Mutations in a minibinder against the ABC transporter domain of human ABCB9

Target, ABC-type oligopeptide transporter ABCB9: VDFENVTFTYRTRPHTQVLQNVSFSLSPGKVTALVGPSGSGKSSCVNILENFYPLEGGRVLLDGKPISAYDHKYLHRVISLVSQEPVLFARSITDNISYGLPTVPFEMVVEAAQKANAHGFIMELQDGYSTETGEKGAQLSGGQKQRVAMARALVRNPPVLILDEATSALDAESEYLIQQAIHGNLQKHTVLIIAHRLSTVEHAHLIVVLDKGRVVQQGTHQQLLAQGGLYAKLVQR

Starting binder: GEEERRRREDEIKREINRINEEAEKIIKKYDDKEAAKKLFELFQELEEYYLGSERVASYLRSLMYFTRYLM

The two are predicted to dock like this:
Amino acid sequence: VDFENVTFTYRTRPHTQVLQNVSFSLSPGKVTALVGPSGSGKSSCVNILENFYPLEGGRVLLDGKPISAYDHKYLHRVISLVSQEPVLFARSITDNISYGLPTVPFEMVVEAAQKANAHGFIMELQDGYSTETGEKGAQLSGGQKQRVAMARALVRNPPVLILDEATSALDAESEYLIQQAIHGNLQKHTVLIIAHRLSTVEHAHLIVVLDKGRVVQQGTHQQLLAQGGLYAKLVQR
Amino acid sequence: GEEERRRREDEIKREINRINEEAEKIIKKYDDKEAAKKLFELFQELEEYYLGSERVASYLRSLMYFTRYLM
Repeated sequence: VDFENVTFTYRTRPHTQVLQNVSFSLSPGKVTALVGPSGSGKSSCVNILENFYPLEGGRVLLDGKPISAYDHKYLHRVISLVSQEPVLFARSITDNISYGLPTVPFEMVVEAAQKANAHGFIMELQDGYSTETGEKGAQLSGGQKQRVAMARALVRNPPVLILDEATSALDAESEYLIQQAIHGNLQKHTVLIIAHRLSTVEHAHLIVVLDKGRVVQQGTHQQLLAQGGLYAKLVQR
Repeated sequence: GEEERRRREDEIKREINRINEEAEKIIKKYDDKEAAKKLFELFQELEEYYLGSERVASYLRSLMYFTRYLM
């Protein structure tokens, strides 16, 4: 996936170019992290990669072809999203994980849950995988919801996976389990992480630093620390 | 501290509930395919409105992701 000179403005905010000539690449089978202060344009990169909004300028390429040229159902199959506030449907955990896939064997649902480190807590629930979720269902913690959403993404075996601030409200154990899923099981996926916590991104293959809609640094954690600048300031607590 | 964190959680939960209530109105009013198109447009507009609320915007991106599949 390649962002090439991407310029973007929301229609309702016409005076602010949220992204200004943004260029970076997601390498196949690698984890790329976007970091930066609030309002730097990180979440707009998610919106653009998903093709939710038209660009003002530049292009995003998926397999060398502009993302705007793809059928939206195809994009849904090849790009999976795990959000900070995931949507869980008023269905069983099984049905949430297998959403949109009518013929997924239960064994594959369990395998995806194991990869997402969700299997353990699911088996501790009284109804296991048959547990209903949603507003009227079982009250899952934020970390449990995230792990179910991760399993849902993984069961599809997507070429591209977006983790959109997936750890922002998690305790240390839940964050650790999500990071294990990211780095232990996702080597066959092209992964984009939008992260608020830098502990999530320090092991990424590439870190892209955004500021005010521009790429200001790129490199590994160690390279960026050595350079100083905005990344080093963001890491400083 | 704890009271401030709880207040923020309650506010986010209320906004998410409001979004779901608006979505339900569209689901009841239109056929499934037309409803999906209307929902996507609603969530797009709301995400632009909620850009300053990271968690609400993230919920809306998730809704857009799933709604698009149905279009």

All structures and binding outcomes described here come from computation, and none has been measured.

1. Q44I, S62E and F66H together are predicted to be very harmful relative to the starting binder, which remains the reference. I44 loses a hydrogen bond to the target's F52 backbone, and H66 only grazes target F89, Y99 and R152, against which phenylalanine packs. E62 gains a salt bridge to target R152, but may be too bulky for the serine's place beside target V87.

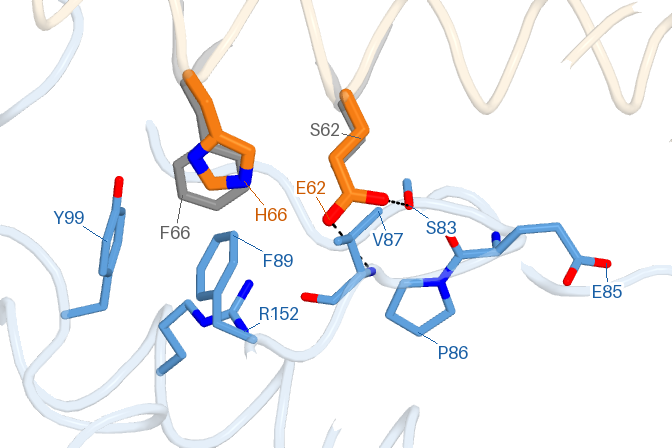
S62E and F66H near target V87, F89 and R152, with old side chains gray, new ones orange and target residues blue. In every panel, a dashed line is a polar contact in that particular model; the description keeps to bonds found in a majority of the models.

2. The mutant carrying L51M, S62G and Y65H is predicted to be slightly helpful and becomes the reference. H65 exchanges tyrosine's hydrogen bonds to the target backbone at H76 and I79 for one to target E50, still resting against S80 and L81. M51 keeps leucine's contacts with target Y10 and R13. G62 gives up a hydrogen bond to target V87, suggesting that this bond is dispensable.

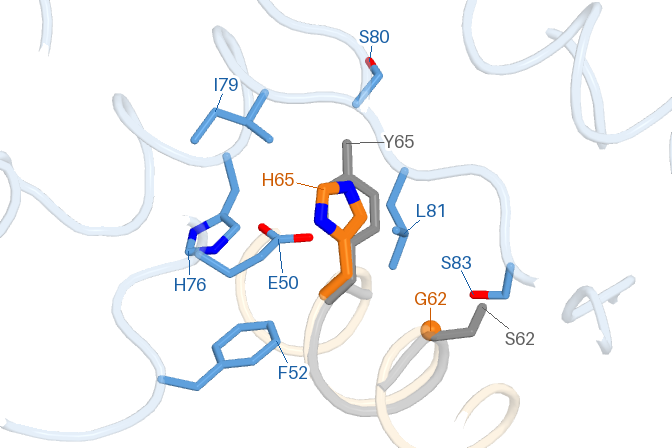
Y65H and S62G with target E50, H76, L81 and S83.

3. E47Y with M64L is predicted to help slightly, and both are carried forward. Y47 retains a hydrogen bond to target N47, loses one to Y53, and lays its ring against target Y10 and Y53, a patch that plausibly suits an aromatic partner. L64 stays on target F52 but no longer reaches Y53.

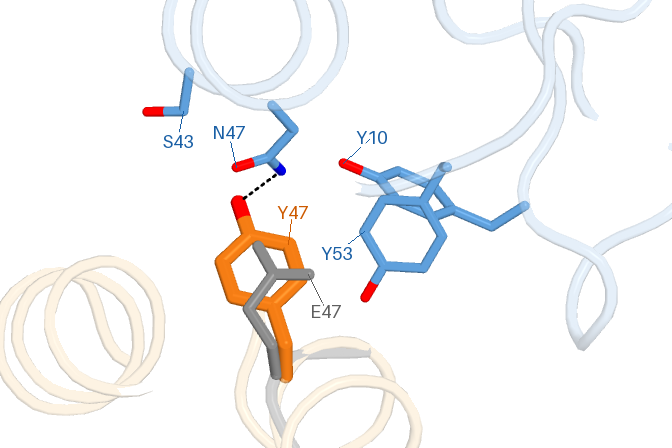
E47Y among target Y10, N47 and Y53.

4. Combining K13M, A57S and Y59F is predicted to be helpful, giving a new reference. M13 lies against target E85, whereas lysine has no lasting contact. F59 remains on target E85 and V87 without the hydroxyl, and position 57 has no steady partner in either form. Binder E21 also gains contacts with target F89 and A90, so closer engagement of the first helix may account for the gain.

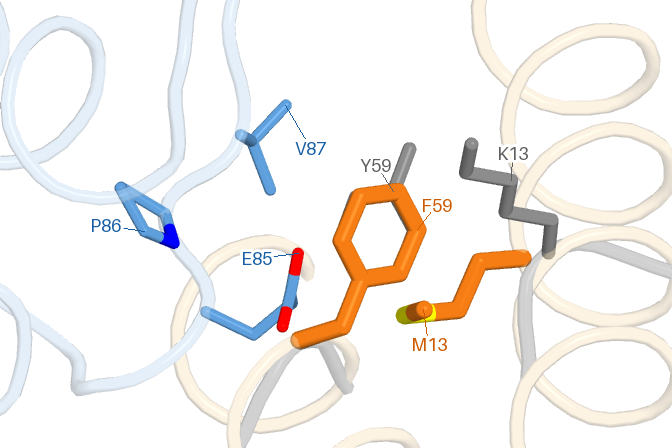
Y59F and K13M beside target E85, P86 and V87.

5. For N20Y, A35L and E45I, the predicted effect is slightly helpful, and all three join the reference. Where asparagine only brushes target F89, Y20 packs against F89 and Y99 and hydrogen-bonds to the latter. Positions 35 and 45 make no steady target contact, so the added ring is the likeliest contributor, although it is not tested alone.

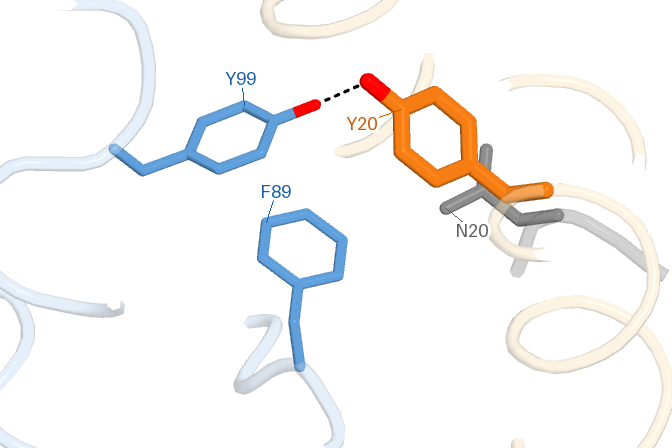
N20Y with target F89 and Y99.

6. Y47M, L63R and F66L are predicted to be very harmful and are discarded. R63 replaces a nonpolar contact on target V87 with a hydrogen bond to its backbone, but brings positive charge near target R152, probably causing repulsion. L66 loses the contact with R152, while M47 loses the packing on target Y10 and the hydrogen bond to target N47.

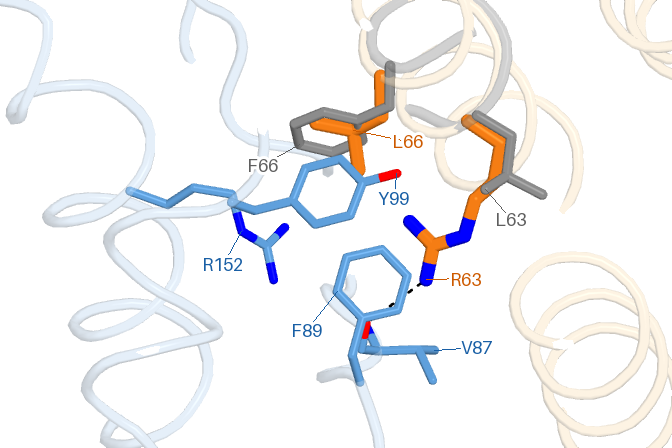
F66L and L63R near target V87, F89, Y99 and R152.

7. A harmful effect is predicted for Y20M, E24M and F66I, so the reference stands. The methionines remove hydrogen bonds from both positions to target Y99, along with E24's salt bridge to target R91. I66 touches target V87 instead of R152. All three still contact target F89, suggesting that nonpolar packing alone does not replace the rings and polar groups.

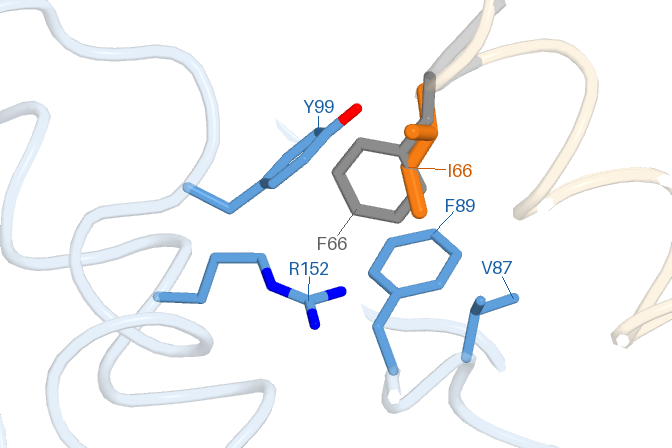
F66I among target V87, F89, Y99 and R152.

8. H65D paired with F66R is predicted to be very harmful, and neither is kept. D65 puts a negative charge beside target E50, formerly the histidine's hydrogen-bond partner. R66 loses the packing on target Y99 and R152 and approaches target R91. Like-charge repulsion at either site could explain the result.

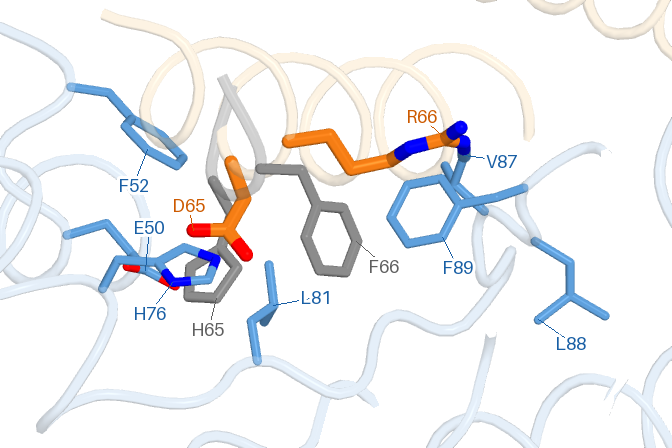
H65D and F66R with target E50, F52, V87 and F89.

9. R14K, R18K and Q44I are predicted to be harmless but bring no gain, leaving the reference unchanged. K14 loses contact with target E135 as K18 forms a salt bridge to it, perhaps in compensation. I44 still packs against target Y53, and glutamine's hydrogen bond to the target's F52 backbone appears not to be essential.

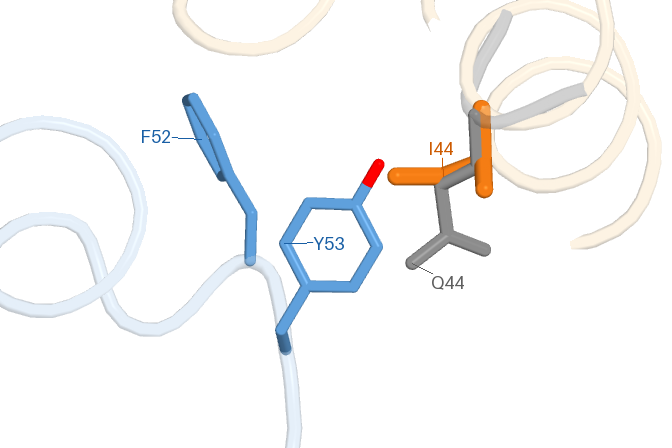
Q44I beside target F52 and Y53.

10. The prediction for I45E, M51E and R68Y is neutral, and they are not adopted. E51 trades packing on target Y10 for a salt bridge to target R13. Y68 stays with target N51 and H72 and contacts F52 and L75 in place of H76. These exchanges may roughly balance, while position 45 still has no steady partner.

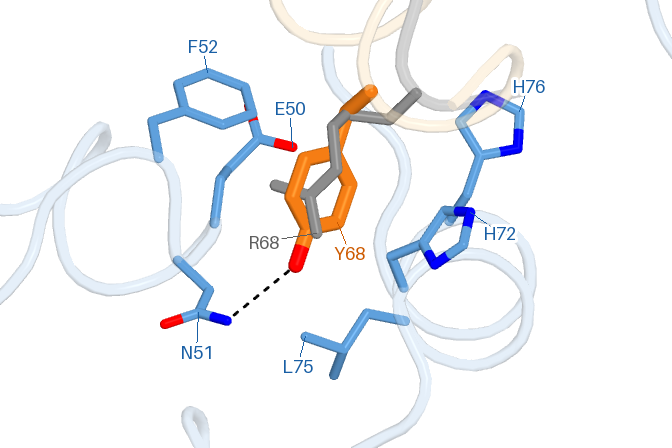
R68Y near target N51, F52, H72 and L75.

11. M51E with F66Q and R68L is predicted to be harmful, and the reference is retained. E51 again pairs with target R13, so the other mutations are likelier causes. Q66 keeps contact with target F89 and Y99 but not R152, and its amide may suit this aromatic patch poorly. L68 packs on target F52, H72 and H76 but lacks arginine's hydrogen bond to the target's N51 backbone.

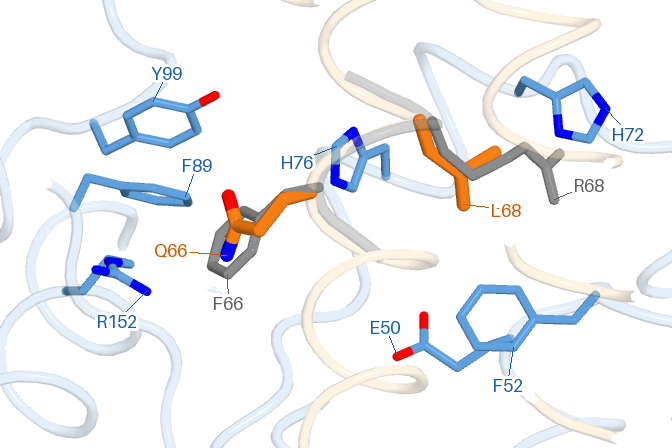
R68L and F66Q with target H72, H76, F89 and Y99.

12. Y47L, M51E and F66H together are predicted to be harmless, without displacing the reference. L47 contacts target Y53 rather than Y10 and N47, and E51 forms its salt bridge to target R13. H66 packs on target F89 and Y99 and hydrogen-bonds to R152, apparently standing in for phenylalanine. Its looser fit in mutant 1 may therefore reflect the accompanying S62E, though the references differ.

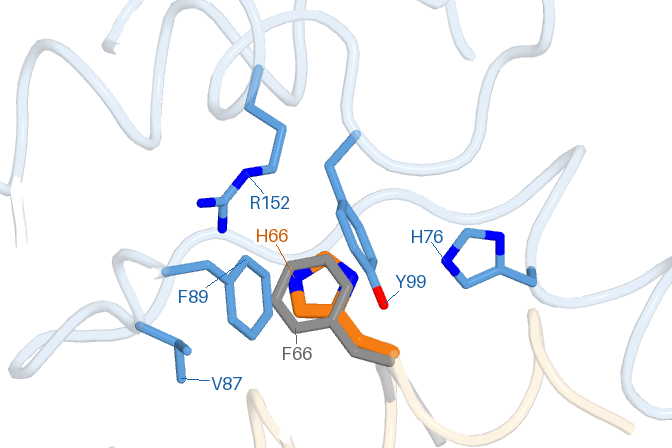
F66H among target F89, Y99 and R152.

13. Introducing R61M and H65N is predicted to be harmful, and both are dropped. M61 preserves packing on target V46 and L81 but forfeits the salt bridge to target D164 and the hydrogen bonds to S43 and N47. N65 sits only loosely near target E50 and L81, which histidine engages directly. Either loss could be responsible.

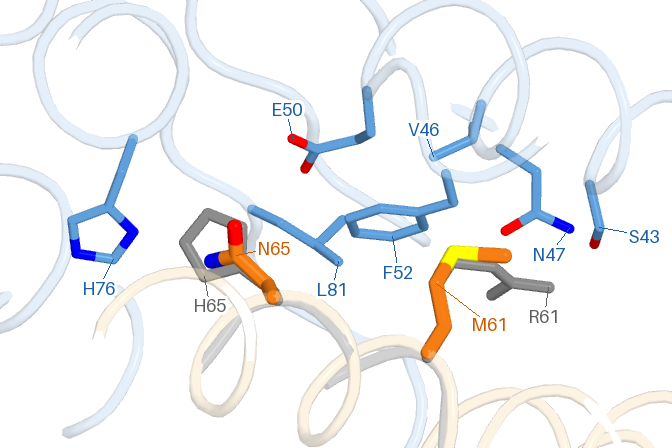
R61M and H65N near target S43, N47, E50 and L81.

14. E48D and Y69E are predicted to be neutral overall and are not carried forward. The shorter D48 still hydrogen-bonds to target T12 but no longer reaches Y10 or Y53. E69 loses target Y99 and R156 while gaining a hydrogen bond to H76. The contacts do not clearly explain why these losses cost so little.

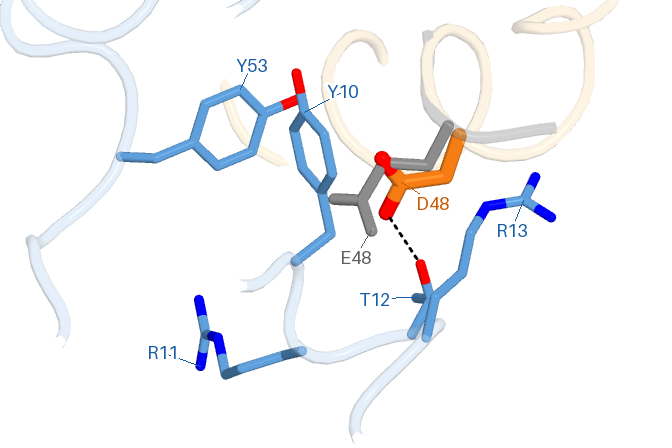
E48D with target Y10, T12, R13 and Y53.

15. N17Q plus F66H is predicted to be harmless, with no gain, so the reference stays. Q17 reproduces asparagine's hydrogen bond to the target's L88 backbone. H66 keeps phenylalanine's packing partners and adds hydrogen bonds to target H76 and R152, again suggesting that a flat ring can serve here even when polar.

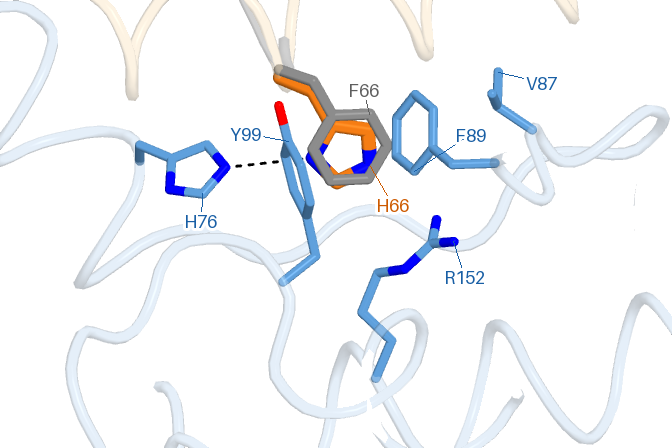
F66H beside target H76, F89, Y99 and R152.

The best design is mutant 5, which accumulates the mutations of mutants 2 to 5. It is predicted to bind far better than the starting binder, and its interface is modelled with confidence.

Final binder: GEEERRRREDEIMREINRIYEEAEKIIKKYDDKELAKKLFELFQILYEYYMGSERVSSFLRGLLHFTRYLM

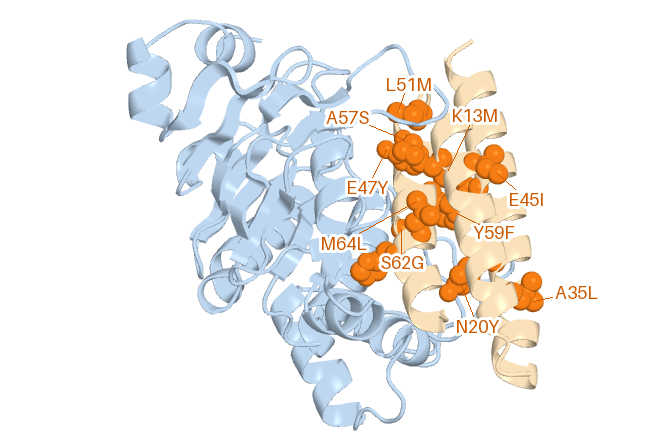
The final complex, with the target pale blue, the binder pale orange and side chains that differ from the start as orange spheres.

Because every mutant combines mutations, preferences at single positions are inferences. The predictions favor aromatic rings at binder positions 20 and 66 against target F89 and Y99, supported by E24 pairing with target R91. Along the binder's third helix, they favor arginine at 61 for target D164, histidine at 65 for target E50, a very small residue at 62, and nonpolar side chains at 59, 63 and 64 over target V87 and F52. Tyrosine at binder 47 suits target Y10 and N47, although leucine is tolerated, and binder positions 44, 48, 51, 68 and 69 also accept some substitution. The predictions disfavor glutamate at 62, negative charge at 65, positive charge at 63 or 66, a side chain without a ring at 66, and removal of the polar contacts at 20, 24 and 61.